The target was an acylphosphatase from Actinomycetes: MISKRVIASGDVQGVYYRDTCRSTAVRHGVRGWVRNLPDGSVEALFEGEPEAVERLVEWAHEGSPAAFVDDVQIFEQEPGGLEGFEVRPTPTPRR

The starting binder was an antibody Fv: VH: EVQLVQSGAEVKKPGASVKVSCKASGYLSPYDYIHWVRQAPGQGLEWIGGISLLRGRTKYRQKFQGRVTMTADTSTSTVYMELSSLRSEDTAVYYCARSRIIIIEGLVVEIIDVWGQGTLVTVSS VL: DVQVTQSPSSLSASVGDRVTITCRSSQSDGDFSIFDPLSWYLHKPGKAPQLLIYEASIRFSGVPDRFSGSGSGTDFTLTISSLQPEDFATYYCMQQRKKIRTFGQGTKVEIK

Heavy- and light-chain residues carry the prefixes H: and L:, target residues carry none, and numbering is sequential along each chain. All structures and binding outcomes here were computed predictions, and none was measured experimentally.

The site combined exposed loops with neighboring helices. CDR-H3 rested against loop residues Tyr16 and Pro65, while H:Tyr33 and H:Arg57 met Phe68, the arginine also forming salt bridges with Asp11 and Asp70. CDR-L1 lay along the helix bearing Thr24, Arg27 and His28, and L:Lys99 paired with Glu62 on another helix.

## Mutant 1

H:Arg55Tyr, in CDR-H2, scored below the starting design. The arginine had only grazed Asp11, whereas tyrosine packed against Asp11 and Val15 and hydrogen-bonded to the Gln13 backbone. However, H:Tyr31 and H:Tyr33 lost their hydrogen bonds to the target backbone, which may have outweighed the local gain.

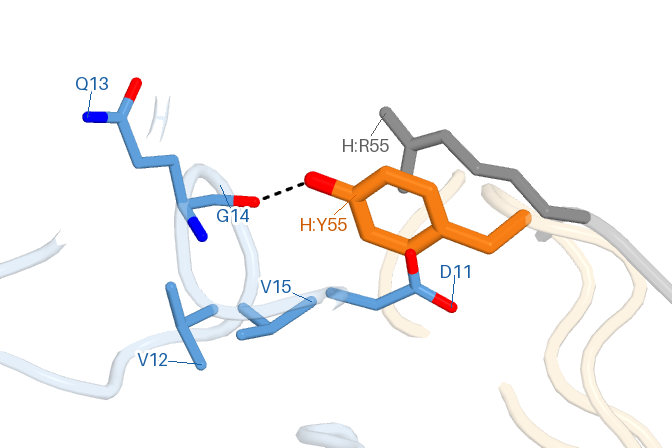
H:Arg55Tyr is shown with the old side chain gray, the new one orange, and target residues Asp11 to Val15 blue. Throughout, dashed lines are the polar contacts of just the one model drawn; the description keeps to bonds found in a majority of the models.

## Mutant 2

H:Ile103Phe + L:Phe35His + L:Arg97Ala was predicted to be damaging. Either side chain at H:103 packed against Tyr16, and neither at L:97 held a steady contact. The smaller, more polar histidine lost L:Phe35's packing against Thr24 and His28, a possible cause that was not tested alone.

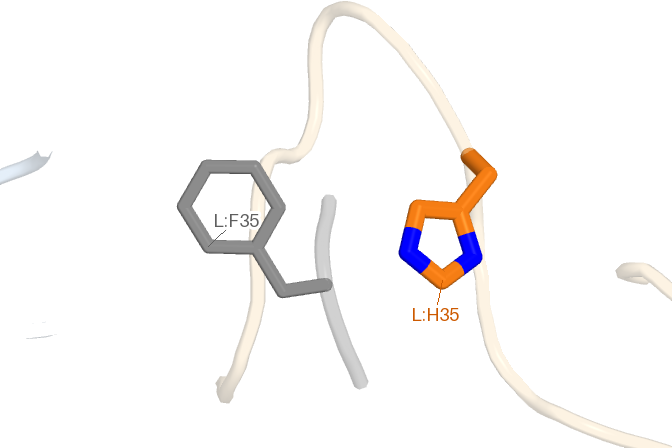
L:Phe35His is shown with the old binder overlaid on the new pose and no target residue close enough to draw.

## Mutant 3

H:Val108Pro was predicted to stabilize the complex, and this mutant became the working design. Proline kept valine's contacts with Tyr16 and Pro65. Elsewhere, H:Leu107 and L:Ile34 reached Ser23 and L:Phe32 reached Glu62, although H:Ile101 left Tyr16 and H:Tyr33 left Ala66. Because proline restricts the backbone, it may have held CDR-H3 in a shape suited to the site.

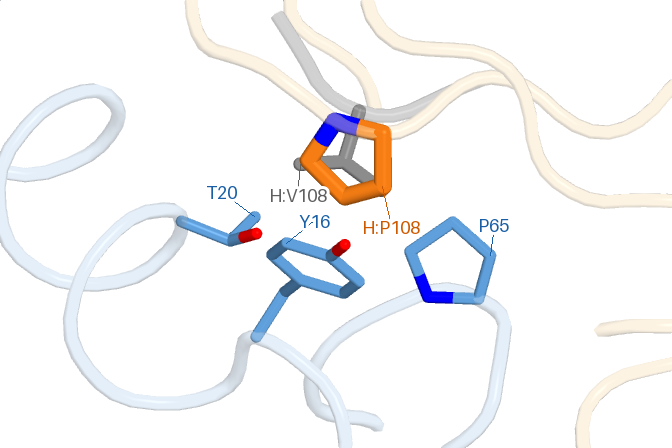
H:Val108Pro is shown with Tyr16, Thr20 and Pro65.

## Mutant 4

The calculation disfavored L:Phe35Tyr. In the working design, this phenylalanine no longer had a steady target contact, and tyrosine merely brushed Arg27. The added hydroxyl apparently earned little, while L:Lys99 lost its hydrogen bond to the Glu62 backbone.

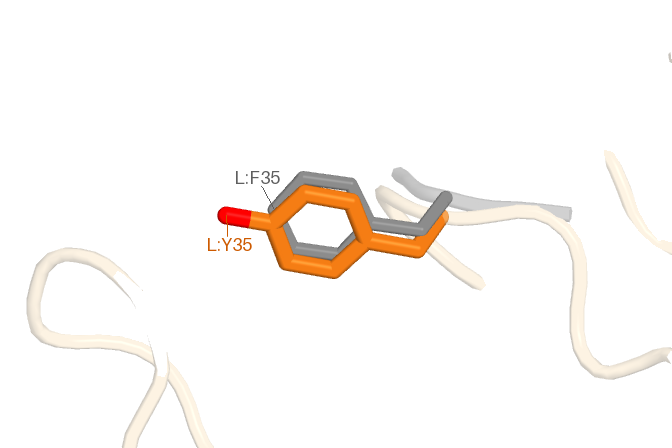
L:Phe35Tyr is shown with no target residue near enough to draw.

## Mutant 5

L:Ile34Trp scored below the working design. Isoleucine had packed against Ser23 and Arg27, but tryptophan made only a backbone hydrogen bond to Arg27. New polar contacts appeared elsewhere, but L:Phe32 left Glu62. The bulky indole may have fitted poorly against the helix.

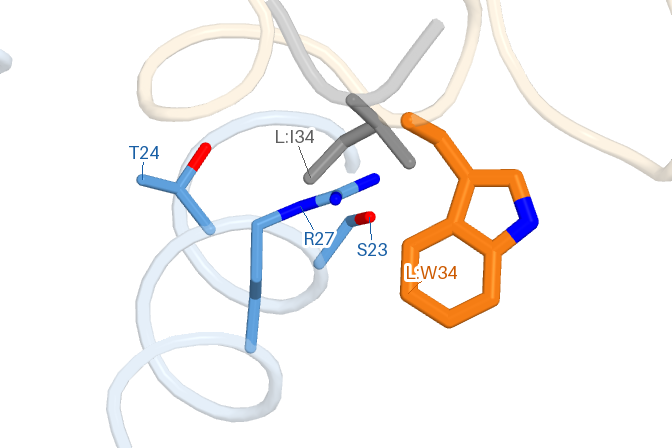
L:Ile34Trp is shown beside Ser23, Thr24 and Arg27.

## Mutant 6

H:Thr58Leu + H:Ile101Val + L:Gly30Tyr was predicted to be advantageous, and all three substitutions entered the working design. L:Tyr30 kept glycine's backbone hydrogen bond to Arg27 and added packing against Arg27 and His28, whose flat groups suit an aromatic partner. H:58 remained marginal to Phe68, and H:101 lost a faint contact with Pro65. The tyrosine offered the most visible explanation, but its contribution was not isolated.

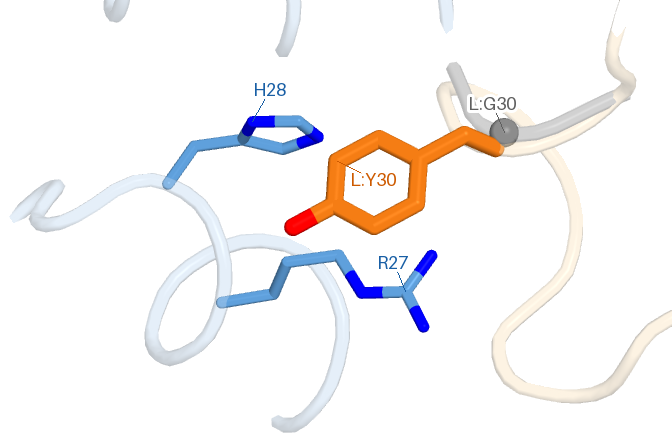
L:Gly30Tyr is shown with Arg27 and His28.

## Mutant 7

The predicted effect of H:Tyr31Leu + L:Lys98Arg + L:Lys99Gln was negative. Leucine kept the Val15 contact and added Tyr16 and Ala66, while L:98 traded packing against Glu62 for a salt bridge with Glu58. L:Lys99 had paired with Glu62, hydrogen-bonded to the Glu62 and Ala67 backbones and touched Phe68. Neutral glutamine only rested against Glu62, a loss the gains probably could not offset.

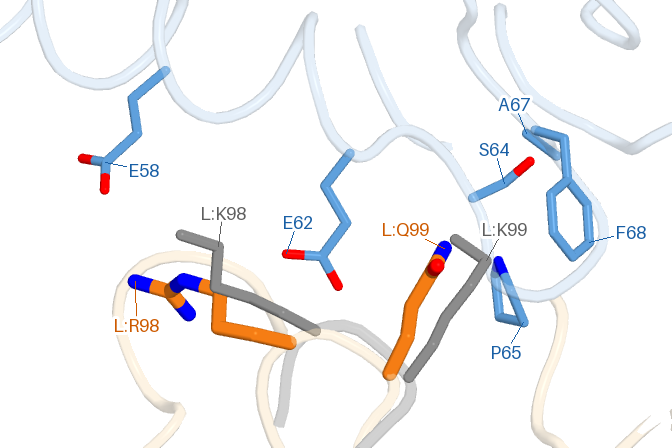
L:Lys98Arg + L:Lys99Gln is shown with Glu58, Glu62, Ala67 and Phe68.

## Mutant 8

H:Ile103Phe + L:Lys98Arg + L:Lys99Gln scored far below the working design. Phenylalanine preserved the Tyr16 contact, and arginine engaged Glu58, His61 and Glu62, but glutamine retained only a hydrogen bond to the Glu62 backbone. The binder also shifted, and L:Tyr30 lost Arg27. New salt bridges to Glu58 seemed a poor replacement for the original arrangement.

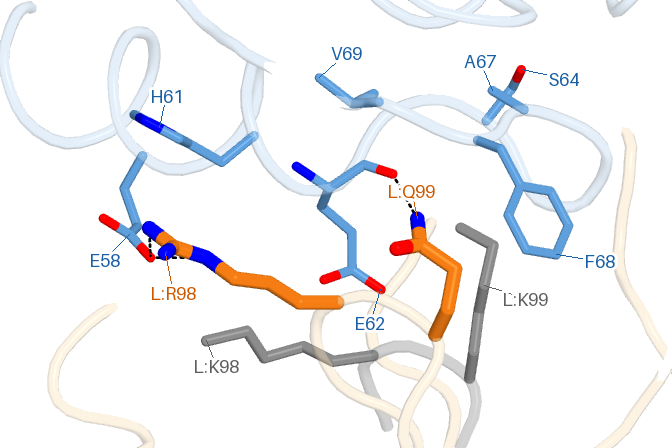
L:Lys98Arg + L:Lys99Gln is shown with Glu58, His61, Glu62 and Phe68.

## Mutant 9

L:Phe32His + L:Phe35Tyr + L:Lys99Gln was strongly disfavored by the calculation. L:Phe32 had spanned Glu58, Trp59 and Glu62, whereas histidine reached only Glu58. L:Tyr35 scarcely met Pro65, and glutamine kept just the bond to the Ala67 backbone. Both L:32 and L:99 thus lost contact with Glu62, plausibly compounding the harm.

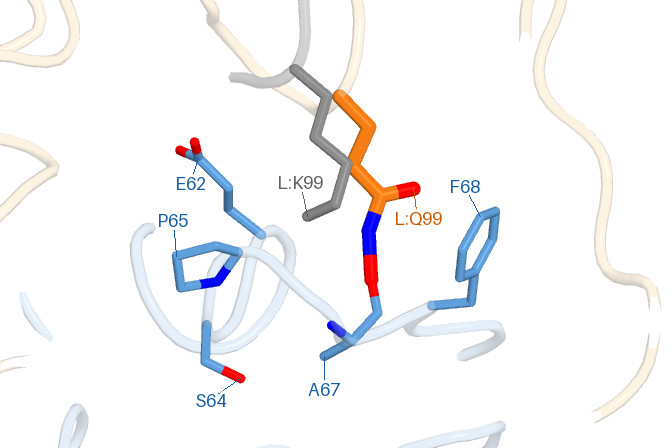
L:Lys99Gln is shown near Glu62, Pro65, Ala67 and Phe68.

## Mutant 10

L:Lys99Gln alone was predicted to destabilize the complex greatly. Glutamine still hydrogen-bonded to the Glu62 backbone, but the salt bridge, the Ala67 bond and the Phe68 packing disappeared. This single substitution isolated the lysine's importance. Its ammonium group can serve a carboxylate and several backbone carbonyls at once, which a neutral amide probably could not match.

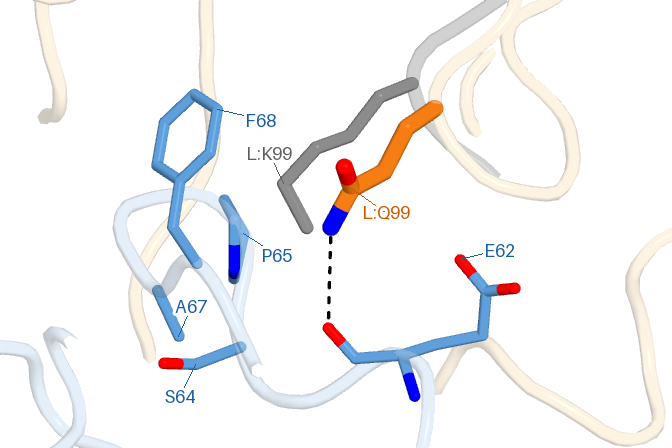
L:Lys99Gln is shown with Glu62, Ser64, Ala67 and Phe68.

## Mutant 11

H:Arg57Thr + L:Ser33Met + L:Lys99Tyr was predicted to be severely damaging. The binder could not be placed reliably, so its new contacts were unknown. L:Ser33 had bonded to Arg27 through its backbone, while the other substitutions removed positive partners of Asp11, Asp70 and Glu62, a likely source of the penalty.

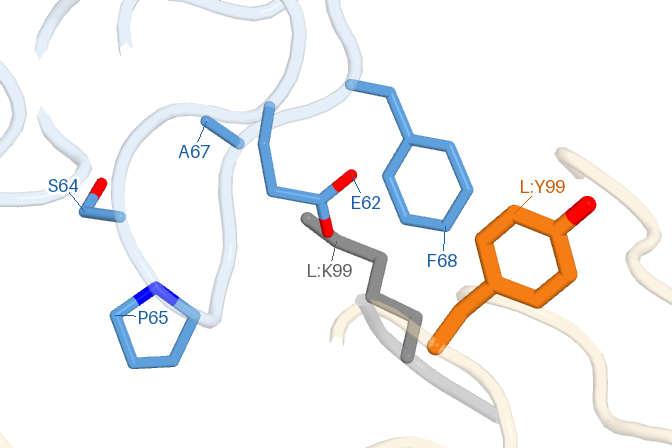
L:Lys99Tyr is overlaid on the earlier design's pose, near Glu62, Ala67 and Phe68.

## Mutant 12

H:Tyr33Gln + L:Asp31Gln + L:Ile34Glu had a large negative predicted effect. H:Gln33 still touched Phe68 but lacked tyrosine's hydrogen bond to the Pro65 backbone. L:Gln31 gained backbone bonds to Arg27 and His28, while L:Glu34 replaced isoleucine's contacts with a hydrogen bond to Ser23. The new polar contacts may not have repaid the cost of shedding water and losing packing.

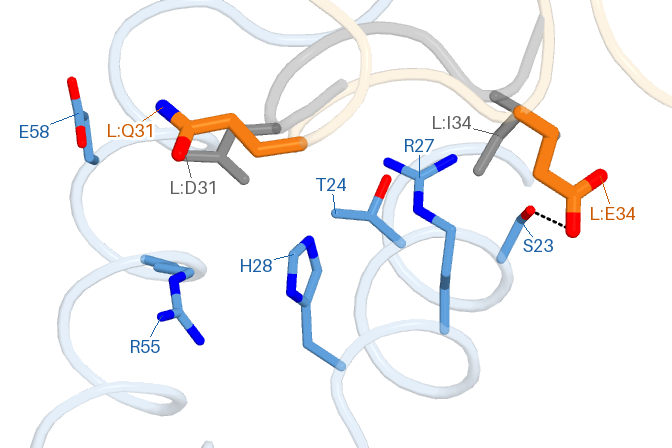
L:Asp31Gln + L:Ile34Glu is shown with Ser23, Thr24, Arg27 and His28.

## Mutant 13

H:Tyr31Trp + H:Leu107Ser + L:Lys98Arg was heavily disfavored by the calculation. Arginine formed salt bridges with both Glu58 and Glu62, but tryptophan only skimmed Val15, where tyrosine had packed. Serine gave up leucine's packing against Asp19 and Ser23. Lost heavy-chain fit seemingly outweighed the added charge pairing.

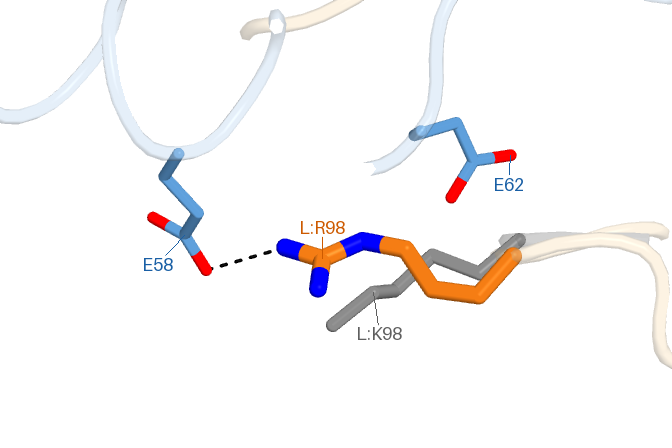
L:Lys98Arg is shown with Glu58 and Glu62.

## Mutant 14

L:Ile34Val scored below the working design. Valine preserved both the Ser23 packing and the backbone bond to Arg27, so its own contacts did not explain the result. L:Asp31 came close to Glu58, however, suggesting repulsion between like charges.

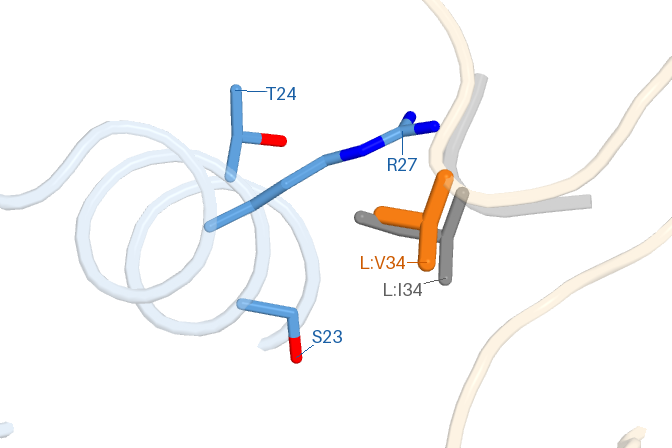
L:Ile34Val is shown beside Ser23, Thr24 and Arg27.

## Mutant 15

H:Tyr31Lys + H:Glu110Gln + L:Asp31Gly was predicted to destabilize the complex. H:Gln110 packed more closely against Pro65, and L:31 stayed peripheral. Lysine lost tyrosine's packing against Val15, and L:Lys99 left Phe68. Those losses, or added loop flexibility from glycine, could have been responsible.

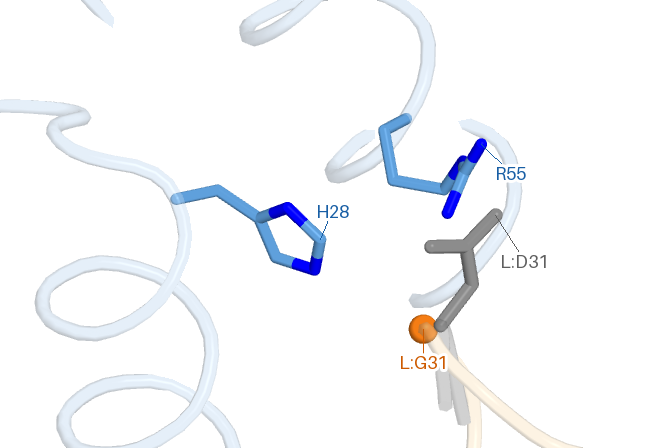
L:Asp31Gly is shown near His28 and Arg55.

## Mutant 16

For H:Tyr31Leu + L:Asp31Tyr + L:Ile34Val, the predicted effect was negative. Leucine exchanged Val15 for Tyr16 and Ala66, and L:Tyr31 gained packing against His28 and Arg55. Valine kept isoleucine's contacts but had already been disfavored alone. H:Leu107 also left Asp19 and L:Lys99 lost its bond to the Glu62 backbone, so any benefit from the new packing may have been masked.

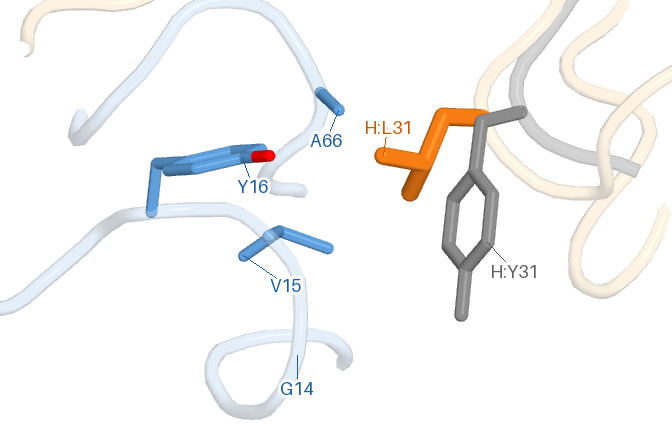
H:Tyr31Leu is shown with Gly14, Val15, Tyr16 and Ala66.

## Mutant 17

H:Tyr33Ile + H:Leu107Asp + L:Asp31Tyr scored far below the working design. L:Tyr31 again met His28 and Arg55. Isoleucine retained Phe68 but had no hydroxyl to offer the Pro65 backbone. Aspartate replaced leucine's packing with a hydrogen bond to Ser23, and its charge was probably unwelcome near Asp19.

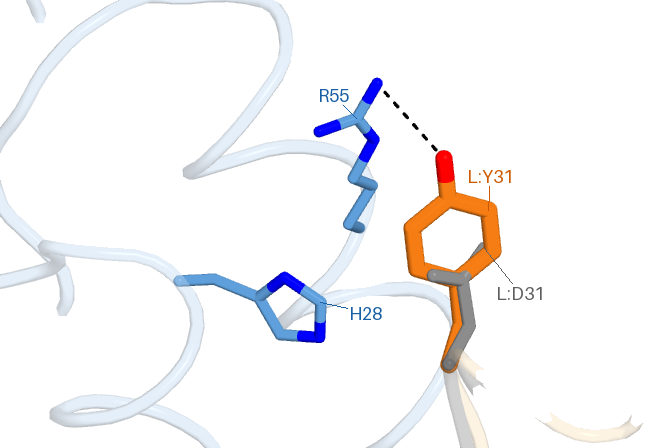
L:Asp31Tyr is shown with His28 and Arg55.

## The resulting design

Mutant 6 was the best overall and scored far above the start, with a confidently predicted interface. It carried H:Thr58Leu + H:Ile101Val + H:Val108Pro + L:Gly30Tyr.

Its sequence was: VH: EVQLVQSGAEVKKPGASVKVSCKASGYLSPYDYIHWVRQAPGQGLEWIGGISLLRGRLKYRQKFQGRVTMTADTSTSTVYMELSSLRSEDTAVYYCARSRVIIIEGLPVEIIDVWGQGTLVTVSS VL: DVQVTQSPSSLSASVGDRVTITCRSSQSDYDFSIFDPLSWYLHKPGKAPQLLIYEASIRFSGVPDRFSGSGSGTDFTLTISSLQPEDFATYYCMQQRKKIRTFGQGTKVEIK

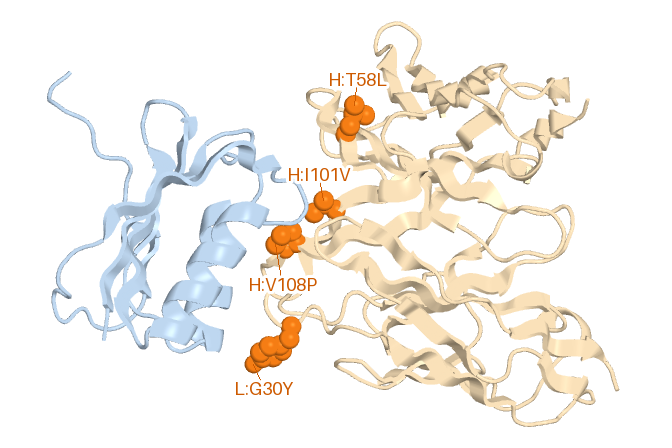
The whole complex is shown with the target pale blue, the binder pale orange and the substituted side chains as orange spheres.

Against this target, the predictions favored positive side chains facing the acidic residues. The clearest case was L:Lys99 at Glu62, while H:Arg55 paired with Asp11 and H:Arg57 with Asp11 and Asp70. Single substitutions also supported proline at H:108 against Tyr16 and Pro65, isoleucine over valine or tryptophan at L:34, and phenylalanine over tyrosine at L:35.

Combined substitutions suggested, less firmly, aromatic rings at L:30 and L:32 against the helices, leucine at H:107 beside Asp19 and Ser23, and tyrosines at H:31 for Val15 and at H:33 for the Pro65 backbone. The predictions argued against neutralizing L:99, making these packing positions small or strongly polar, and gaining new contacts at the expense of established ones.